Q: A glutamate on a helix of the target, an Rrf2 family transcriptional regulator from the Parcubacteria group, meets a serine and a tyrosine of this antibody Fv. Numbering runs sequentially along each chain.

Target: MKISKKSQYGLRAMVCLAKHYKKKEVCSTKLISEIEGIPFDFLEKIISQLERAKLVKGKKGVRGGYILSMPPKKISANDVVSVLEENKKPVNCALCARIKKCSSKNVWSKLNNSLNKTLNSIKLSDLI

Starting antibody: VH: QITLKESGPTLVKPTQTLTLTCTVSGFSLTRYSIHWIRQPPGKALEWLGVIYDQDFKRYNAAFMSRLTITKDNSKNQVVLTMNNMDPVDTATYYCARGRDHSNAFEYWGQGTLVTVSS VL: DIQMTQSPSSLSASVGDRVTITCKASQDIDNQLAWYQQKPGKAPKLLIYDASKRATGVPDRFSGSGYGTDFTFTISSLQPEDIATYFCQQGSLGTYTFGQGTKLEIK

Predicted starting complex, target first:
């Protein structure tokens, strides 16, 4: 199973913002792209999604940019991945035509629960 | 017109500290990062570090113990300080500005050759 | 650090020839690759950014392609003024690495 580049870049962008949160420093998309080496156009789209999900907030002005909406200790890796990843399940049993007859459904359900547990247990403050 | 120009000493003795100044024109240091890059004679370019438009800094790990980059936005100047110079640090030193929305260096100073010898 | 392996290290070609130079990155850098021309005693000149886009004022004979780890720089018809060293540069992960360069000479 792979985590998308979108989720990987989104998590790196959020960690970048977490490192600057304590100093209340606003980071532009341009700055994040430079610091993290993320393609600018891709990062613009990622930050737009994170802003709509209220994980980051924009600040206007000459030195406008973004800051986390809440402290890094209150944002989990799962909060970020769930916003950016459309399908985070290893197998989408809800869409499978065999869901009621599938003997392997329990395996995939347990795997998905483990993934969610792991991602919820990791806070952005742990990654600074 | 966007310009960058390096200035400072061209000869430094071993163990001394090098101080180079990059003077910029045609853009604001509050909107653009400035990088320092050097090239030993006949060798590849080496990135030394950057000072970002929002005053954050990043240094190449190989040099970070000896390297300080500072700036004065009102004077349009970025200053490189490199401690404990050695003959292997002999190189042409450049300051450079990146292209908008890309991690490529579009504008370069002419460079200044710094020789480190007794 | 991301290593850039550039080949060949030197190249001799005739005016009008198609010239190709390659760079390989030690890991995926998306399109974060630039190509430069450097003549003796001069600062580098940006030719190609984001793997394939020509910088302002760069002639059409210069082009770049690639994504991920394998990148190619091409001069479609070599001109006498193209004698220089050419090198790639990666800009991923917030640090920068340059290839060792290719010396291009005219036969």
């Amino acid at each position: 199973m792979k985590i998308s580049k979108k989720s990987q870049y989104g998590l790196r962008a959020m960690v970048c913002l977490a490192k600057h949160y304590k100093k209340k420093e606003v980071c532009s998309t341009k700055l994040i792209s430079e610091i993290e080496g993320i393609p600018f156009d891709f990062l613009e789209k990622i930050i737009s999604q994170l802003e709509r999900a209220k994980l980051v907030k924009g600040k206007k002005g000459v030195r406008g940019g973004y800051i986390l909406s809440m402290p890094p200790k209150k944002i989990s890796a799962n909060d970020v991945v769930s916003v950016l990843e459309e399908n985070k399940k290893p197998v989408n049993c809800a869409l499978c035509a065999r869901i009621k007859k599938c003997s392997s459904k329990n395996v995939w359900s347990k795997l998905n629960n483990s993934l969610n547990k792991t991602l919820n247990s990791i806070k952005l403050s742990d990654l600074i | 017109q966007i310009t960058l120009k390096e200035s400072g000493p061209t000869l430094v003795k071993p163990t001394q500290t090098l101080t180079l100044t990059c003077t910029v024109s045609g853009f604001s240091l509050t909107r653009y990062s400035i990088h320092w890059i050097r090239q030993p004679p006949g060798k590849a370019l080496e990135w030394l570090g950057v000072i970002y438009d929002q005053d954050f800094k990043r240094y190449n790990a190989a040099f970070m113990s000896r390297l300080t980059i500072t700036k004065d936005n009102s004077k349009n100047q970025v200053v490189l300080t490199m401690n404990n110079m050695d003959p292997v640090d002999t190189a042409t030193y450049y300051c450079a500005r990146g292209r908008d929305h890309s991690n490529a260096f579009e504008y370069w100073g002419q460079g200044t050759l710094v020789t480190v010898s007794s | 650090d991301i290593q850039m392996t550039q080949s060949p290290s030197s190249l001799s070609a005739s005016v009008g020839d198609r010239v190709t130079i390659t760079c390989k990155a030690s890991q995926d850098i998306d399109n974060q690759l630039a190509w430069y021309q450097q003549k003796p005693g001069k600062a580098p000149k940006l030719l190609i950014y984001d793997a394939s886009k020509r910088a302002t004022g760069v002639p059409d004979r210069f082009s770049g392609s690639g994504y991920g780890t394998d990148f190619t720089f091409t001069i479609s018809s070599l001109q006498p003024e193209d004698i220089a060293t050419y090198f790639c540069q990666q800009g991923s992960l917030g640090t920068y690495t340059f290839g060792q360069g290719t010396k291009l000479e005219i036969k």

How do the two fit together?

A: The structures are computed, and every effect on binding is a judgment drawn from the modelled interface, not a measurement. That glutamate, target Glu34, hydrogen-bonds to heavy-chain Ser33 and lies against heavy-chain Tyr52. CDR-H2 covers target Leu31 and Ile35, while CDR-L1 engages target Lys5, Tyr9 and Pro39.

Q: What does heavy-chain R31W do?

A: It is predicted to weaken binding greatly. In CDR-H1, Arg31 hydrogen-bonds through its backbone to target Lys30. Tryptophan could in principle keep that bond, yet no reliable complex emerges, so the added bulk or lost charge may be responsible.

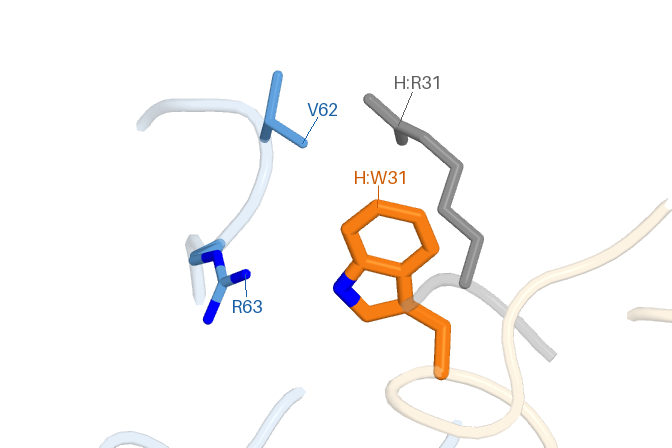
Heavy-chain R31W near target Val62 and Arg63, with the old side chain gray, the new one orange and target residues blue. Here and below, any dashes link polar atoms that lie close in one sampled model; the text counts only contacts that most of the models share.

Q: And light-chain G94E?

A: The predicted effect is strongly negative. Gly94 in CDR-L3 grazes target Glu34 through Gly37, and the variant cannot be placed with confidence. A glutamate probably crowds this stretch and repels its acidic side chains.

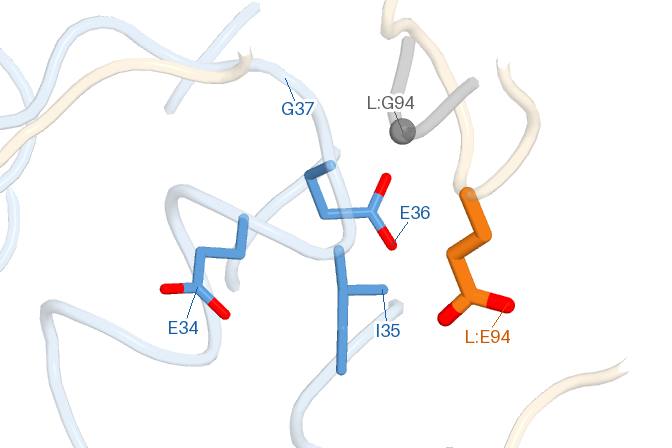
Light-chain G94E beside target Glu34, Ile35, Glu36 and Gly37.

Q: What about heavy-chain N103D with light-chain D30P/Y96E?

A: That variant ranks far worse, with no dependable binding mode. Proline removes the Asp30 carboxylate, which forms a salt bridge with target Lys5 and a hydrogen bond with Tyr9. The other substitutions put acids near target Glu34. Any of these could contribute.

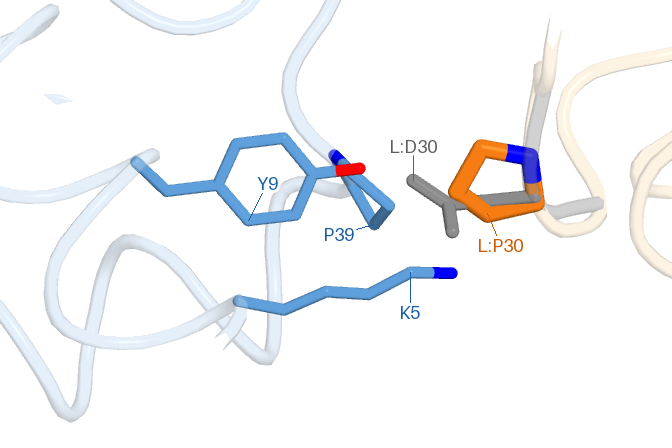
Light-chain D30P, overlaid on the earlier pose, with target Lys5, Tyr9 and Pro39.

Q: How does heavy-chain F56H/N103Y with light-chain S92H fare?

A: It is expected to be a much weaker binder. Phe56 in CDR-H2 rests against target His20, Leu31 and Ile35, whereas Asn103 and Ser92 only brush the region around target Gly37. The new geometry is too uncertain to assign a cause.

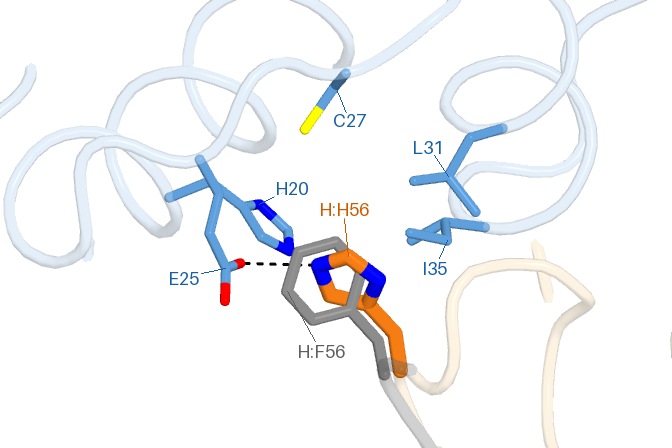
Heavy-chain F56H among target His20, Leu31 and Ile35.

Q: What happens with light-chain N31D?

A: Predicted binding is essentially unchanged, so the starting design remains the current lead. Both side chains merely skim target Pro39 from CDR-L1, and the added charge finds no partner.

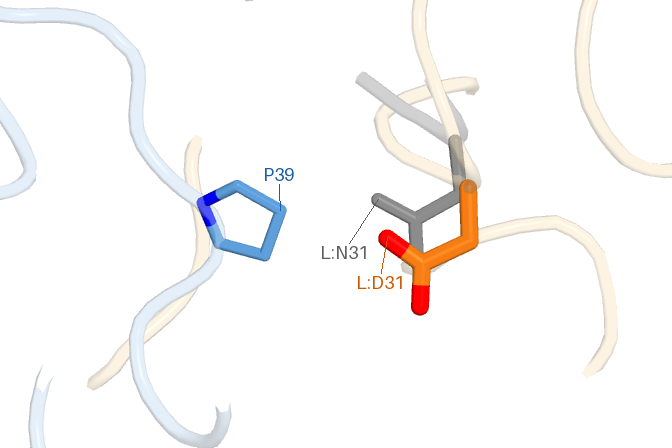
Light-chain N31D next to target Pro39.

Q: And heavy-chain Y52K with light-chain D28E/D30Y?

A: This is computed to be highly unfavorable, and no convincing complex forms. Tyr52 ordinarily spreads its ring over target Leu31, Glu34 and Ile35, and both light-chain aspartates pair with target Lys5. Disturbing the two patches together may be too much.

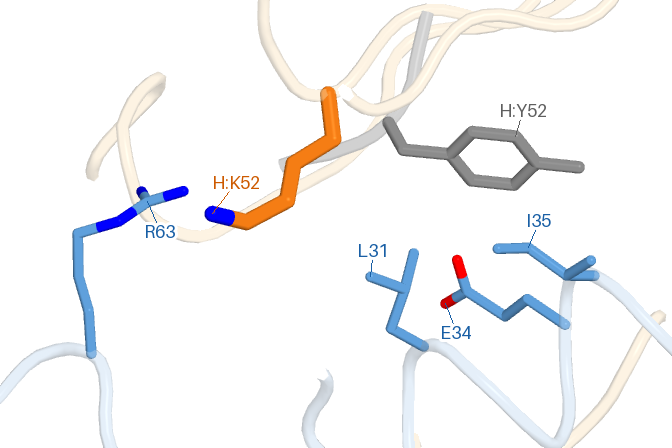
Heavy-chain Y52K, overlaid on the earlier pose, with target Leu31, Glu34 and Ile35.

Q: What does heavy-chain F56E do?

A: It is predicted to strengthen binding, and this variant becomes the current lead. Glu56 trades the ring's packing against target His20, Leu31 and Ile35 for a hydrogen bond to His20. Heavy-chain Arg31 also gains a hydrogen bond to the backbone of target Val62. A carboxylate seems to suit the histidine better than a nonpolar ring does.

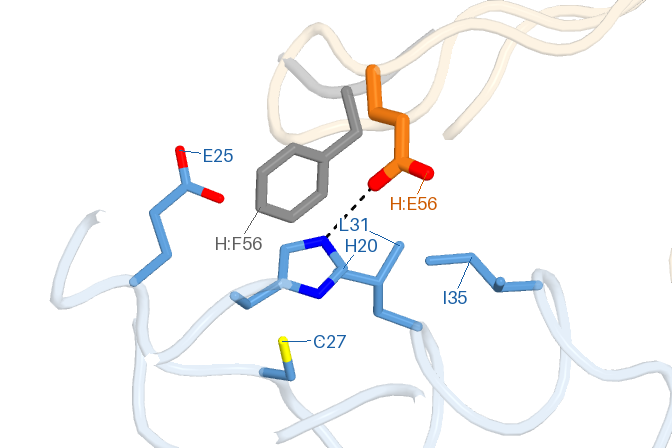
Heavy-chain F56E with target His20, Leu31 and Ile35.

Q: How about heavy-chain H101V with light-chain D30S/L93Q?

A: It ranks far worse than the current lead, and its placement is unresolved. His101 in CDR-H3 normally leans on target Phe40, Asp30 pairs with target Lys5, and Leu93 makes only glancing contact. Losing the ring or the charge is a plausible cause, though neither is isolated.

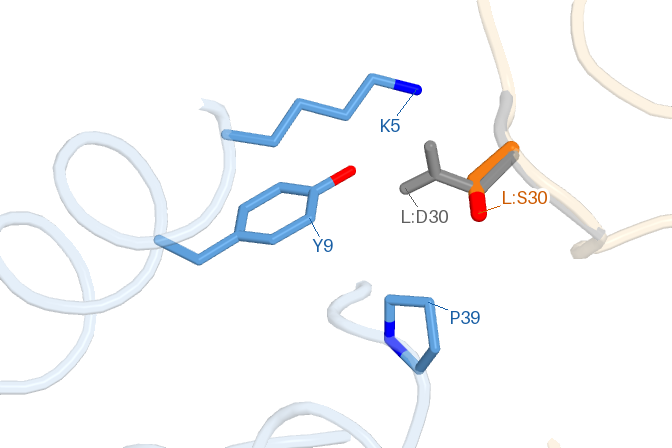
Light-chain D30S, overlaid on the earlier pose, with target Lys5, Tyr9 and Pro39.

Q: And heavy-chain Y32E/N103Y with light-chain L93Y?

A: The predicted effect is negative. Glu32 turns packing against target Lys30 into a salt bridge, and Tyr93 reaches target Arg12, but Tyr103 finds no lasting contact. Meanwhile heavy-chain Thr30 and Arg31 lose their hydrogen bonds to target Arg63, Lys30 and Val62. Those CDR-H1 losses may outweigh the gains.

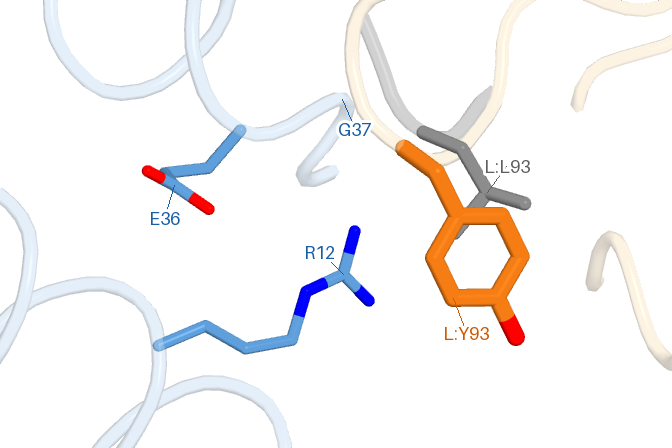
Light-chain L93Y near target Arg12, Glu36 and Gly37.

Q: What about heavy-chain Y52N with light-chain L93Y/G94L?

A: Binding is predicted to weaken sharply, with no trustworthy arrangement of the partners. Asparagine is probably too small to cover target Leu31 and Ile35 as Tyr52 does, and leucine may not fit where Gly94 sits.

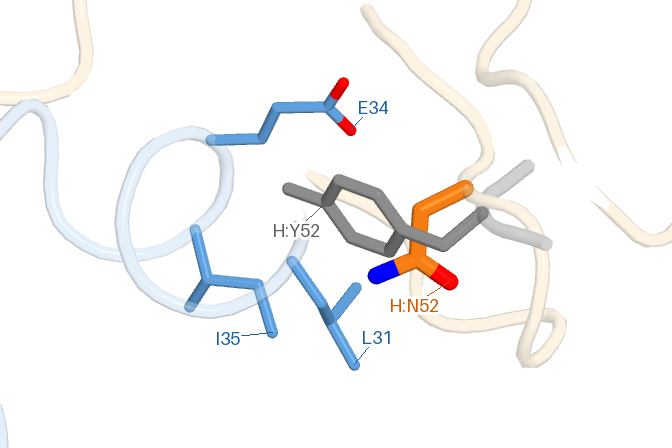
Heavy-chain Y52N facing target Leu31, Glu34 and Ile35.

Q: How does heavy-chain Q54I with light-chain N31Y/L93M fare?

A: It ranks better and becomes the current lead, keeping Glu56. Ile54 gives up glutamine's hydrogen bond to the backbone of target Val26 but lies against Glu25 as well as Leu31. Tyr31 and Met93 turn faint contacts into packing against target Pro39 and Arg12, respectively.

Elsewhere, heavy-chain Asp53 gains a salt bridge to target Arg63, and light-chain framework Tyr67 hydrogen-bonds to target Lys5, although light-chain Asp30 loses its packing against Lys5 and Tyr9. A closer fit of nonpolar surfaces may explain the gain, but no single substitution can take the credit.

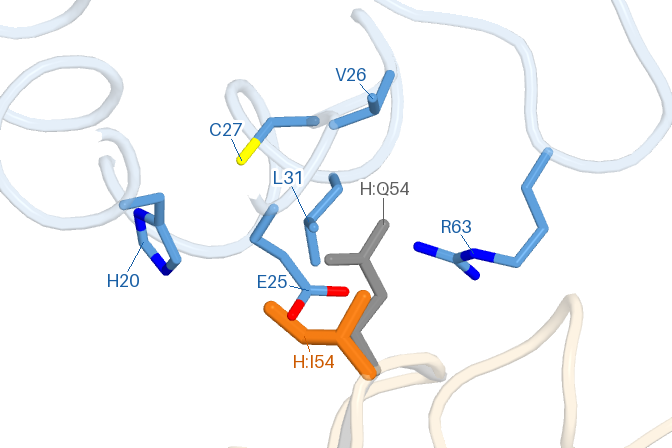
Heavy-chain Q54I with target Glu25, Val26, Leu31 and Arg63.

Q: What happens with light-chain Q32H?

A: It is computed to be very unfavorable. Like glutamine, His32 in CDR-L1 hydrogen-bonds to the backbone of target Gly37 and rests on Pro39, and it adds packing against Gly37. The contacts do not explain the drop.

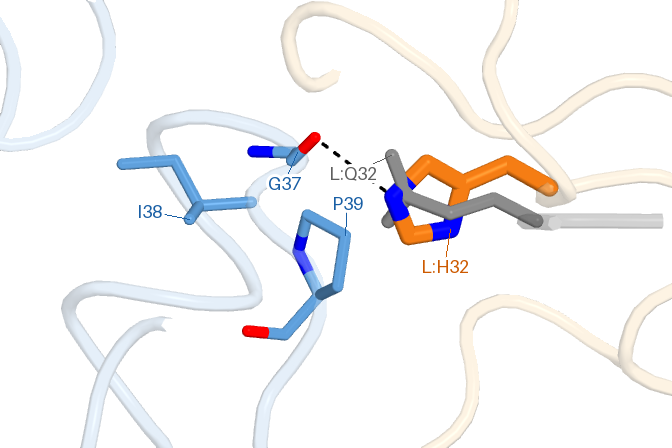
Light-chain Q32H beside target Gly37, Ile38 and Pro39.

Q: And heavy-chain G98T?

A: The predicted effect is about neutral, so it is not carried forward. Glycine has no stable contact, whereas Thr98 in CDR-H3 hydrogen-bonds to target Lys30 and Glu34. The backbones of heavy-chain Arg99 and Ser102 also bond to Lys30, while heavy-chain Tyr32 loses its packing there. That loss, or the cost of stripping water from polar groups, may offset the new bonds.

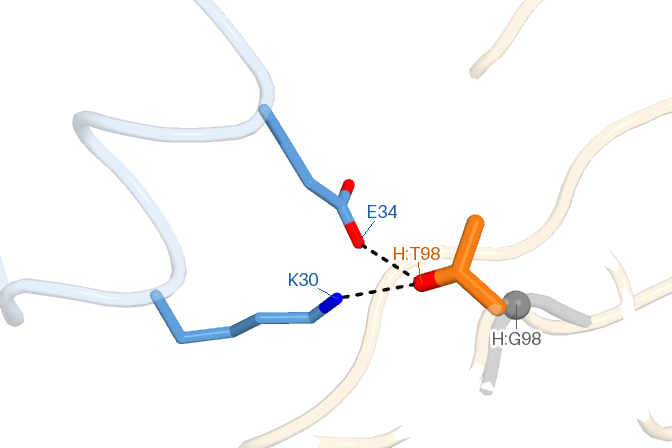
Heavy-chain G98T with target Lys30 and Glu34.

Q: What about heavy-chain R58Y/N103S with light-chain G91Q?

A: A far weaker binder is expected, with no well-defined docking. Arg58 in CDR-H2 hydrogen-bonds to the backbone of target Ile35, which tyrosine may fail to do. Asn103 and Gly91 lightly touch target Gly37, where a glutamine could be cramped. The effects cannot be separated.

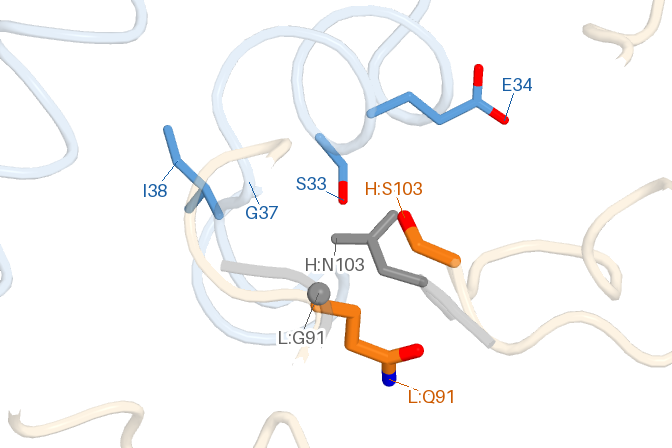
Heavy-chain N103S and light-chain G91Q, overlaid on the earlier pose, with target Ser33, Glu34, Gly37 and Ile38.

Q: What does heavy-chain E56I do?

A: It ranks worse. Ile56 replaces the hydrogen bond to target His20 with simple packing, and heavy-chain Ile54 loses its packing against target Glu25. Alongside the phenylalanine comparison, this suggests that His20 favors a carboxylate over a hydrophobic neighbor.

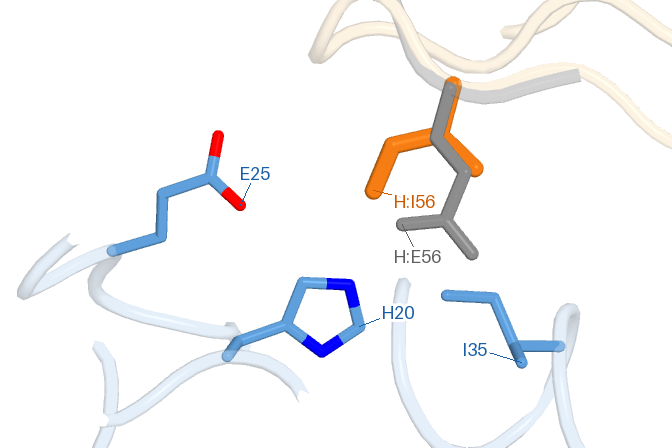
Heavy-chain E56I near target His20, Glu25 and Ile35.

Q: Which design is best overall?

A: The one combining heavy-chain Q54I/F56E with light-chain N31Y/L93M. It ranks far better than the start, and its interface is predicted with confidence.

Final antibody: VH: QITLKESGPTLVKPTQTLTLTCTVSGFSLTRYSIHWIRQPPGKALEWLGVIYDIDEKRYNAAFMSRLTITKDNSKNQVVLTMNNMDPVDTATYYCARGRDHSNAFEYWGQGTLVTVSS VL: DIQMTQSPSSLSASVGDRVTITCKASQDIDYQLAWYQQKPGKAPKLLIYDASKRATGVPDRFSGSGYGTDFTFTISSLQPEDIATYFCQQGSMGTYTFGQGTKLEIK

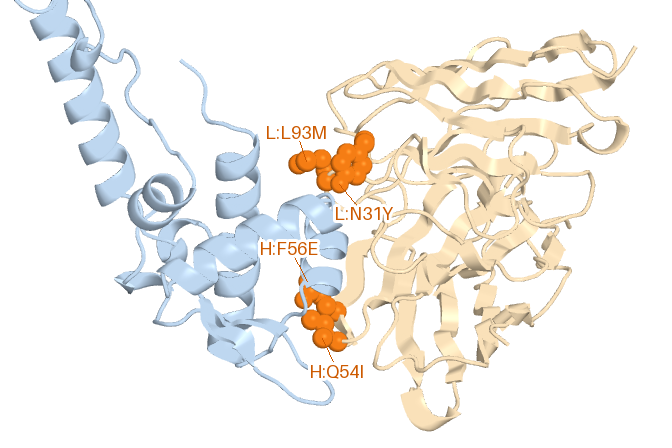
The whole final complex, with the target pale blue, the antibody pale orange and side chains that differ from the start as orange spheres.

Q: So what does this target want from a binder?

A: The predictions favor acids facing its histidine and basic residues: heavy-chain Glu56 at target His20, heavy-chain Asp53 at Arg63, and light-chain Asp28 and Asp30 at Lys5. They also favor aromatic or nonpolar cover, with heavy-chain Tyr52 and Ile54 over target Leu31, light-chain Tyr31 on Pro39 and light-chain Met93 on Arg12. Of these, only Glu56 is supported by substitutions made alone.

The preferred design keeps light-chain Gln32 and heavy-chain Arg58 bonded to the target backbone, and heavy-chain Ser33 bonded to target Glu34. The predictions argue against tryptophan at heavy-chain 31, histidine at light-chain 32 and glutamate at light-chain 94, where glycine looks safest. Every combination that replaces heavy-chain Tyr52 or light-chain Asp30 also ranks far worse, and extra hydrogen bonds or salt bridges do not by themselves ensure stronger predicted binding.